# Design review of a minibinder against YbeY

The target is the endoribonuclease YbeY from Thermotogota.

Target sequence: MKIIINNATSKEVDTDRLKELIVKILESELDELPDSTLNVLLTTDEEMTYYNETYRHKKGPTDVLSFEYGLDDPEAVGDIVISLETIEKQAKEFGNTFQEELSLMLIHGVLHILGYDHEGDEEEAKIMFEKQEDYFNKYGKNISI

Starting binder sequence: QLPPYDEEDLELLEIFAAFIKRVNSRNFPDLTVEVVRDEDDDDDRLYLELYYGGREKKVKVHF

All complex structures and binding effects described here are computed, not measured.

1. With Asn24→Leu introduced into the starting binder, which serves as the template until a mutant betters it, predicted affinity falls. Asn24, in the binder's helix, hydrogen-bonds to target Asp79. Leucine cannot make that bond, which may be why the mutant has no reliable placement on the target. Asn24 stays.

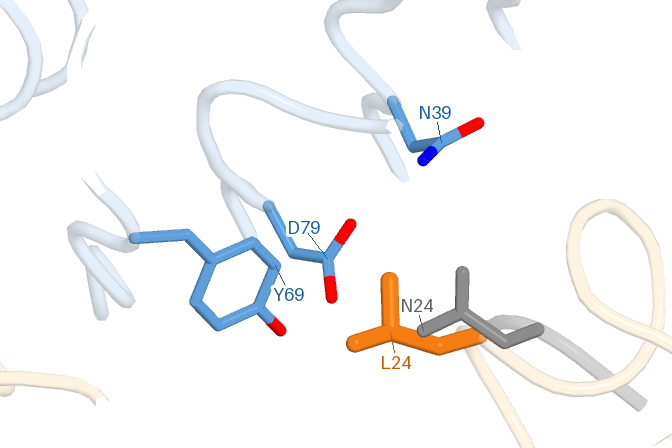
Asn24→Leu laid onto the template's pose, with the old side chain gray, the new one orange and target Asn39, Tyr69 and Asp79 blue. Each close-up shows one of several predicted models, with close polar atoms joined by dashes; the discussion ignores those that don't recur across predictions.

2. For Phe19→Leu, the predicted consequence is much better binding. The helix phenylalanine lies against target Glu47, Met48, Leu65 and Val81, whereas leucine rests on target Phe67. Binder Phe28 gains contact with target Thr37, and binder Arg55 with target Asp73 and Pro74, although binder Lys60 loses its salt bridge to target Asp117. The smaller side chain may let the whole binder seat better. This mutant becomes the template.

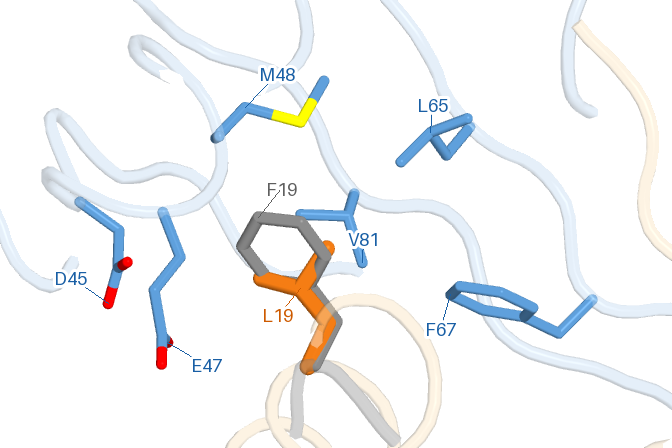
Phe19→Leu among target Glu47, Met48, Leu65, Phe67 and Val81.

3. Lys57→Thr likely makes the binder neither tighter nor looser than the template. Lys57, on the binder's third strand, forms salt bridges with target Asp72 and Asp73 and a hydrogen bond to the backbone of target Tyr69. Threonine simply leans on that tyrosine, so either the packing compensates or the polar contacts add little. Lys57 is retained.

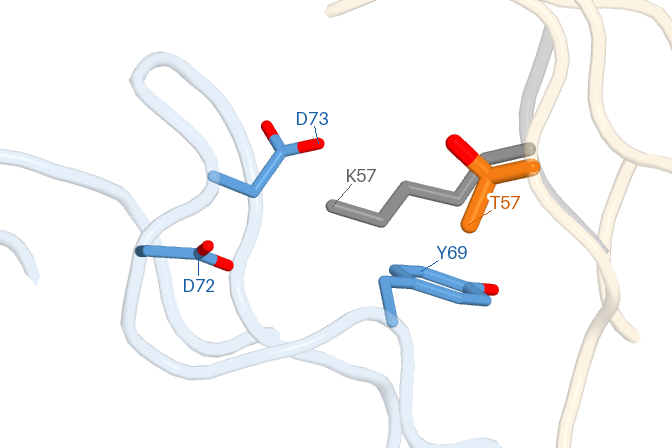
Lys57→Thr beside target Tyr69, Asp72 and Asp73.

4. In the Arg22→Phe mutant, modelled recognition of the target is far poorer than in the template. This helix position trades salt bridges with target Asp45 and Glu47 for packing against target Leu41, and binder Arg55 loses its bridge to target Asp73. A nonpolar ring appears to be a poor replacement for a positive charge beside this acidic patch.

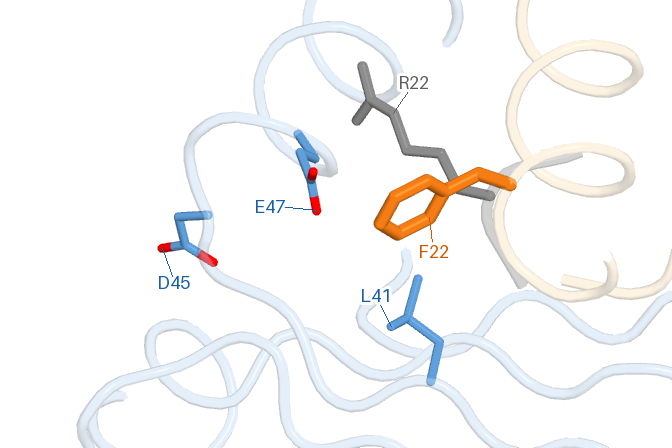
Arg22→Phe with target Leu41, Asp45 and Glu47.

5. With Asn24→Asp introduced, computed affinity falls sharply. In this template the asparagine hydrogen-bonds to target Asn39 and Asp79. Aspartate keeps the former bond but puts a negative charge beside the latter residue, and repulsion is a plausible cause of the loss. Contacts also shift elsewhere, with binder Leu48 meeting target Phe67 and binder Leu19 leaving it.

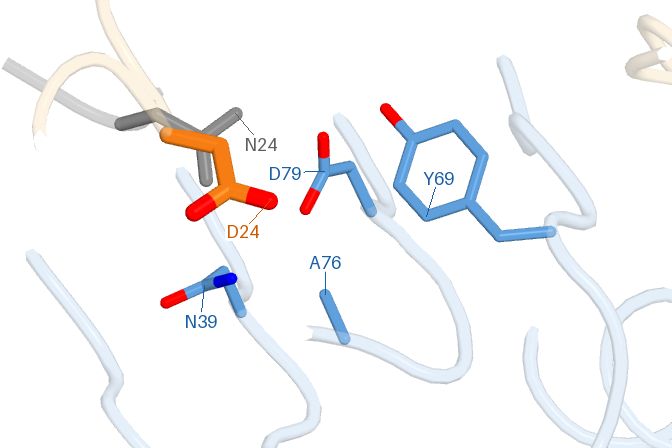
Asn24→Asp near target Asn39, Tyr69, Ala76 and Asp79.

6. For Phe16→Gln, the expected result is much worse binding. Phe16 projects from the binder's helix onto target Tyr51, Leu65 and Phe67, and without it the complex cannot be modelled with confidence. A polar amide probably covers this hydrophobic surface far less well than an aromatic ring.

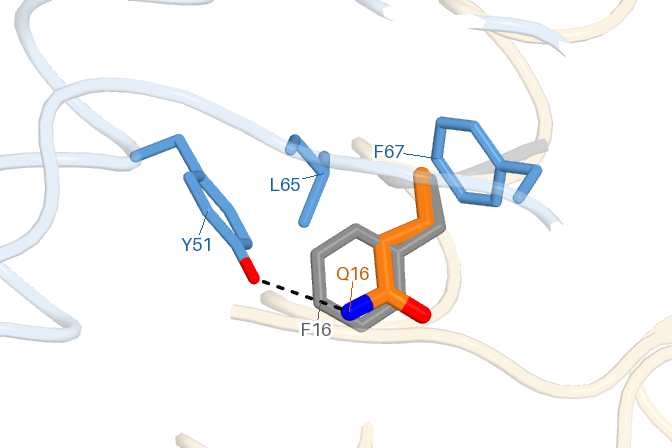
Phe16→Gln with target Tyr51, Leu65 and Phe67.

7. Leu50→Phe likely makes the binder much looser than the template. Leu50, on the binder's second strand, sits against target Tyr69. The larger ring may not fit there, but the mutant yields no dependable bound structure in which to check that idea.

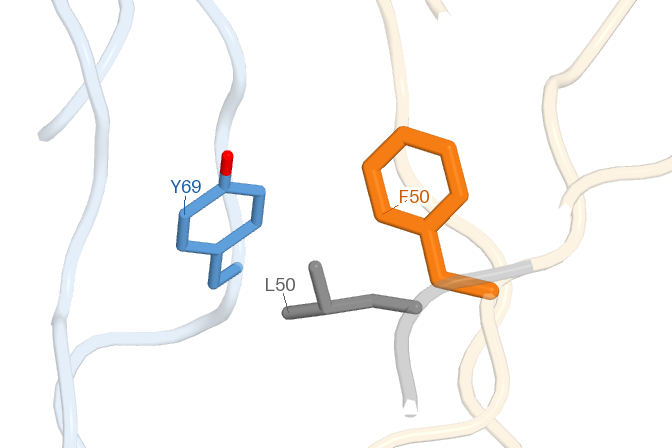
Leu50→Phe with target Tyr69.

8. In the Tyr52→Leu/His62→Leu mutant, predicted recognition improves over the template. On the binder's second strand, Leu52 touches target Glu75 as the tyrosine does. On the fourth, Leu62 keeps the backbone hydrogen bond to target Ser66 but offers only packing to target Glu68 and His112, where histidine makes hydrogen bonds. Binder Phe28 also reaches target Ala76. This comparison cannot divide the credit, and both substitutions enter the template.

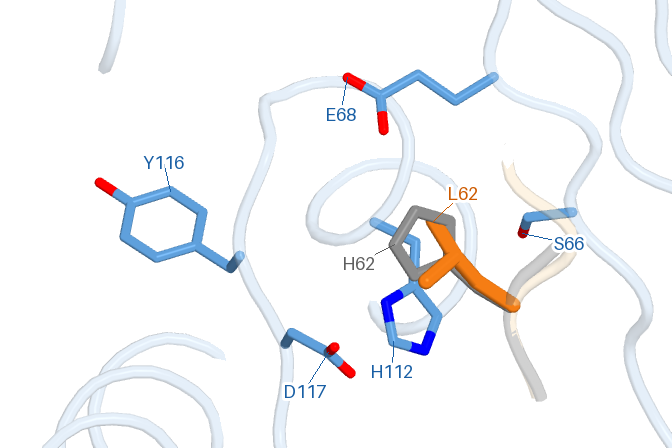
His62→Leu near target Ser66, Glu68 and His112.

9. With Asn24→Met introduced, predicted affinity drops steeply. The template's hydrogen bond to target Asp79 is beyond the chemistry of methionine, and the binder's position becomes uncertain. A flexible nonpolar chain seems no more able than leucine to stand in for the amide.

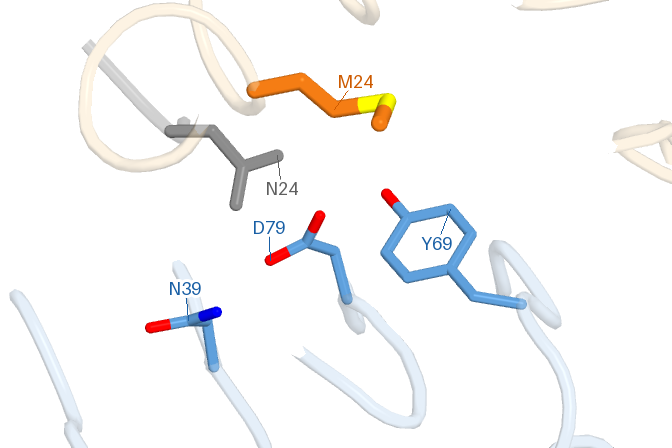
Asn24→Met with target Asn39, Tyr69 and Asp79.

10. For Phe16→Glu, the computed consequence is worse binding. The phenylalanine here covers target Leu65 and Phe67. Glutamate still touches target Phe67 and hydrogen-bonds to target Tyr51, but leaves the leucine, and other contacts are gained and lost across the interface. The new bond apparently does not repay placing a charge on a hydrophobic patch.

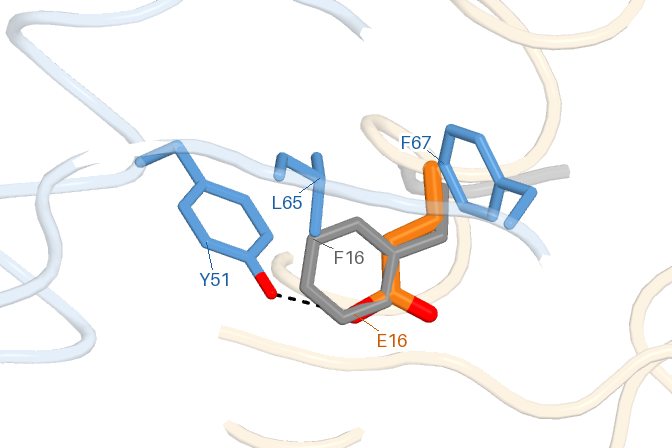
Phe16→Glu beside target Tyr51, Leu65 and Phe67.

11. Ile20→Leu likely gives a far looser binder than the template. Either isomer reaches from the helix to target Phe67, so the local contact does not explain the result. Nearby, binder Leu19 parts from target Phe67 and binder Val23 from target Asn39. Although new contacts form elsewhere, these losses suggest that side-chain branching affects how the helix sits.

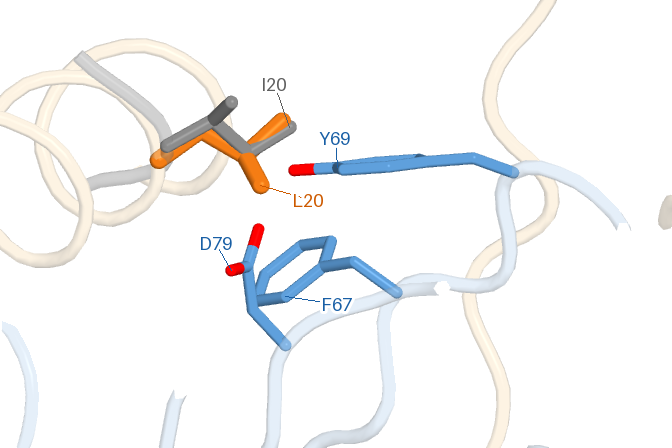
Ile20→Leu near target Phe67, Tyr69 and Asp79.

12. In the Arg55→Tyr mutant, recognition is predicted to be poorer than in the template. Arg55, on the binder's third strand, forms salt bridges with target Asp73 and Glu75 and lies against target Pro74. Tyrosine makes no lasting contact with the target, which suggests that this acidic loop prefers a long, positively charged partner.

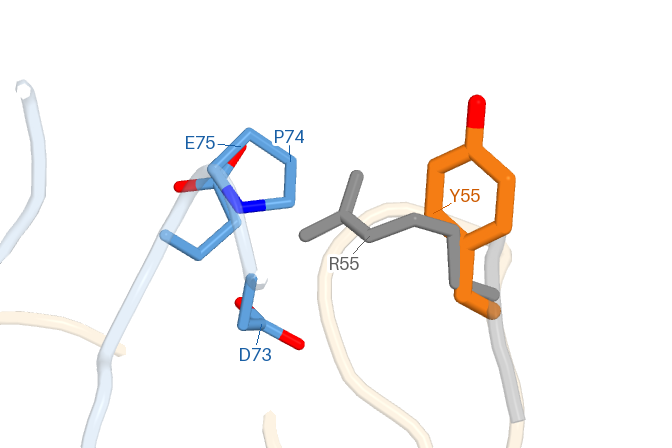
Arg55→Tyr with target Asp73, Pro74 and Glu75.

13. With Phe16→Glu/Leu48→Ile introduced, expected affinity falls a long way. In the template, binder Phe16 covers target Leu65 and Phe67, while binder Leu48, on the second strand, has no consistent target partner. The mutant finds no convincing binding mode. The glutamate is already unfavorable alone, and isoleucine may add to the harm by disturbing the binder's own packing.

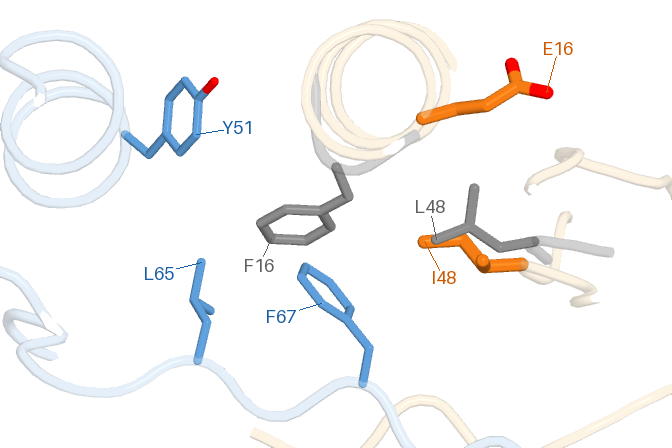
Phe16→Glu/Leu48→Ile laid onto the template's pose, with target Tyr51, Leu65 and Phe67.

14. For Glu8→Pro/Leu62→Phe, the modelled effect is weaker binding. Neither glutamate nor proline at binder position 8 steadily engages the target. Binder Phe62 keeps leucine's contacts with target Ser66, Glu68 and His112 and adds target Asp117. These contacts do not account for the decline, which could stem from proline in the helix, the bulkier ring or both.

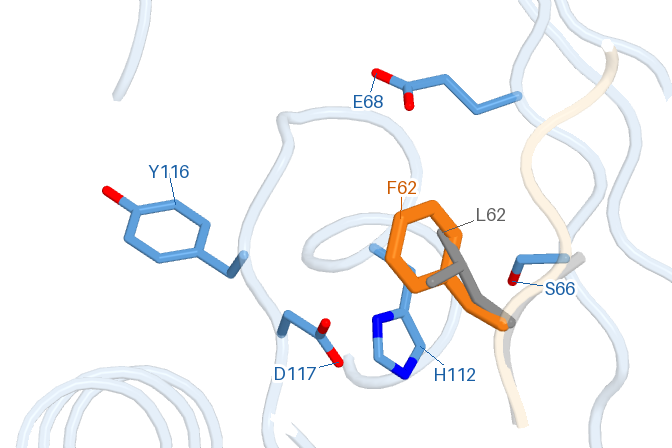
Leu62→Phe among target Ser66, Glu68, His112 and Asp117.

15. Leu12→Phe/Leu62→Ile likely leaves the binder much looser than the template. Binder position 12, in the helix, still meets target Tyr51 and Tyr55, and position 62 still meets target Ser66, Glu68 and His112. Binder Lys60 even regains its salt bridge to target Asp117. The contacts leave the loss unexplained, and neither substitution can be blamed alone.

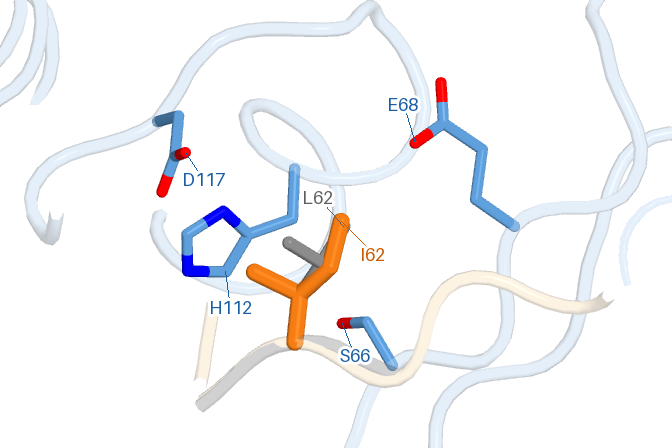
Leu62→Ile beside target Ser66, Glu68, His112 and Asp117.

16. In the Leu52→Val/Leu62→Val mutant, computed recognition is poorer than in the template. Binder Val52 only grazes target Glu75, while binder Val62 keeps leucine's partners and adds packing against target Ser66. Binder Leu12 also loses touch with target Tyr55. Valine's shorter reach may matter, though the two substitutions are not tested separately.

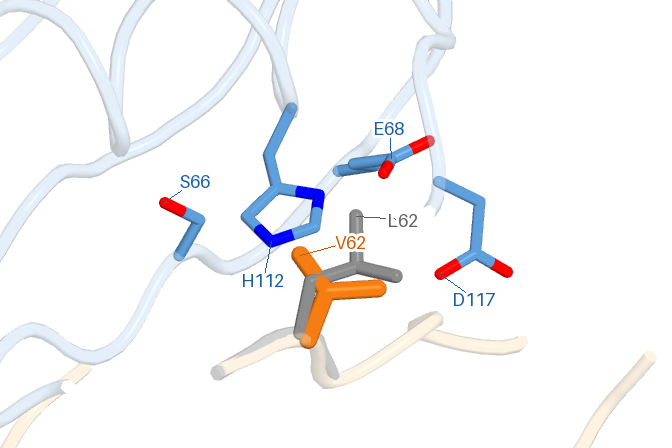
Leu62→Val near target Ser66, Glu68, His112 and Asp117.

17. With Asn24→Arg introduced, predicted affinity declines greatly. Arginine could in principle pair with target Asp79, asparagine's hydrogen-bond partner, yet no trustworthy complex emerges. Taken with leucine, aspartate and methionine, this suggests that the site needs a side chain that is at once compact, neutral and polar.

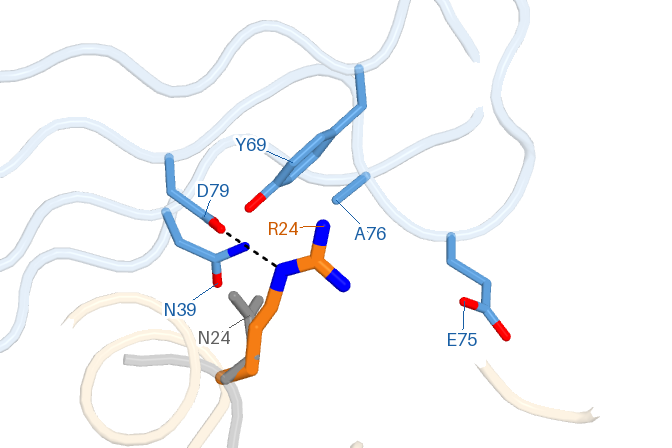
Asn24→Arg with target Asn39, Tyr69, Glu75, Ala76 and Asp79.

18. For Leu62→His, the predicted consequence is better binding. The restored histidine keeps the backbone bond to target Ser66, packs against that residue and recovers hydrogen bonds to target Glu68 and His112, which probably suit this polar site better than packing alone. The mutant becomes the template. It differs from mutant 2 only by Tyr52→Leu, so the gain in mutant 8 can now be traced to that substitution, although its unchanged contact with target Glu75 does not show why.

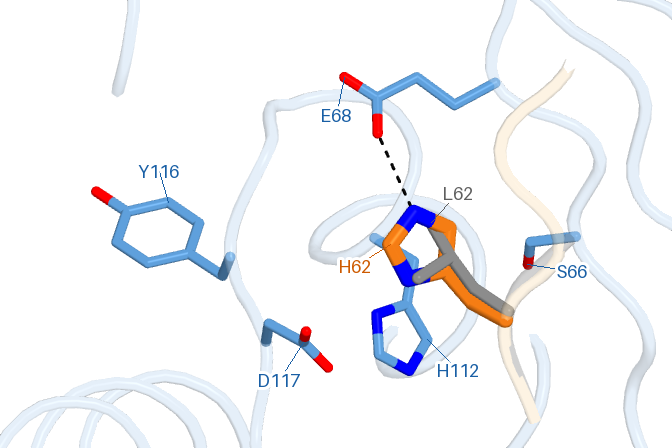
Leu62→His among target Ser66, Glu68 and His112.

19. Ile20→Leu, now made with binder His62 in place, likely gives a looser binder than the template. Leucine keeps the contact with target Phe67 and adds target Asp79, but binder Val23 again parts from target Asn39, and binder Glu11 no longer packs against target Tyr50. A loss in both backgrounds suggests that shape matters here as well as hydrophobicity.

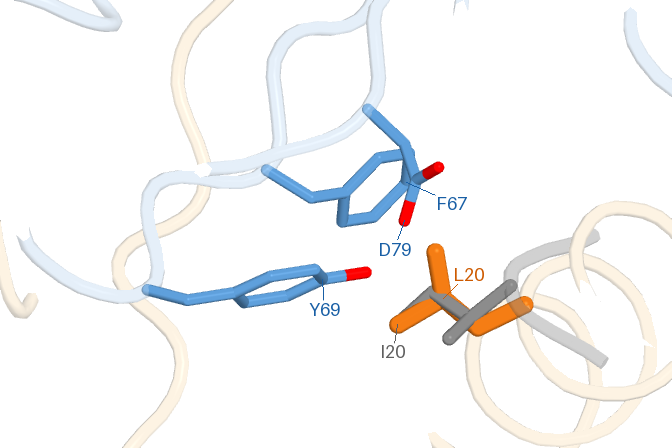
Ile20→Leu beside target Phe67, Tyr69 and Asp79.

The best design overall is mutant 18, which carries Phe19→Leu/Tyr52→Leu. It is predicted to bind far better than the starting binder, and its interface is modelled with confidence.

Final binder sequence: QLPPYDEEDLELLEIFAALIKRVNSRNFPDLTVEVVRDEDDDDDRLYLELYLGGREKKVKVHF

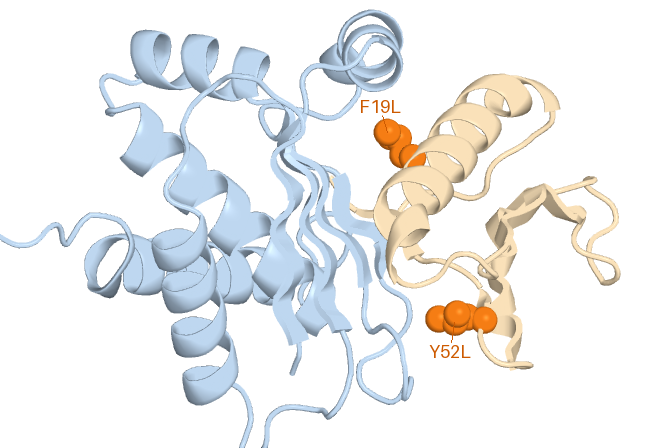
The whole final complex, with the target pale blue, the binder pale orange and the side chains from Phe19→Leu/Tyr52→Leu as orange spheres.

The predictions favor a binder that covers the hydrophobic surface around target Phe67 with closely fitted nonpolar side chains. Binder Phe16, Leu19, Ile20, Val59 and Val61 all converge on that residue. Among the residues tried, position 16 does best with phenylalanine, 19 with leucine and 20 with isoleucine. Around this core, binder Leu12 meets target Tyr51 and Tyr55, and leucine is preferred to the aromatic alternative at binder positions 50 and 52, against target Tyr69 and Glu75 respectively.

The favored polar contacts are just as specific. Binder Asn24 offers a small neutral amide to target Asn39 and Asp79. Binder Arg22 brings positive charge to target Asp45, as binder Arg55 does to target Asp73 and Glu75, whereas binder position 57 tolerates threonine in place of lysine. The backbones of binder Lys60 and His62 pair with target Glu68 and Ser66, and the histidine side chain adds hydrogen bonds to target Glu68 and His112. The backbone of binder Phe63, a position never varied, bonds to target His108, His112 and His118.

The predictions argue against polar residues at binder position 16, nonpolar or charged residues at 24, and aromatic rings at 19, 22, 50, 52 and 55. They also counsel against assuming that a conservative substitution is harmless, since even exchanging isoleucine for leucine at position 20 weakens modelled binding.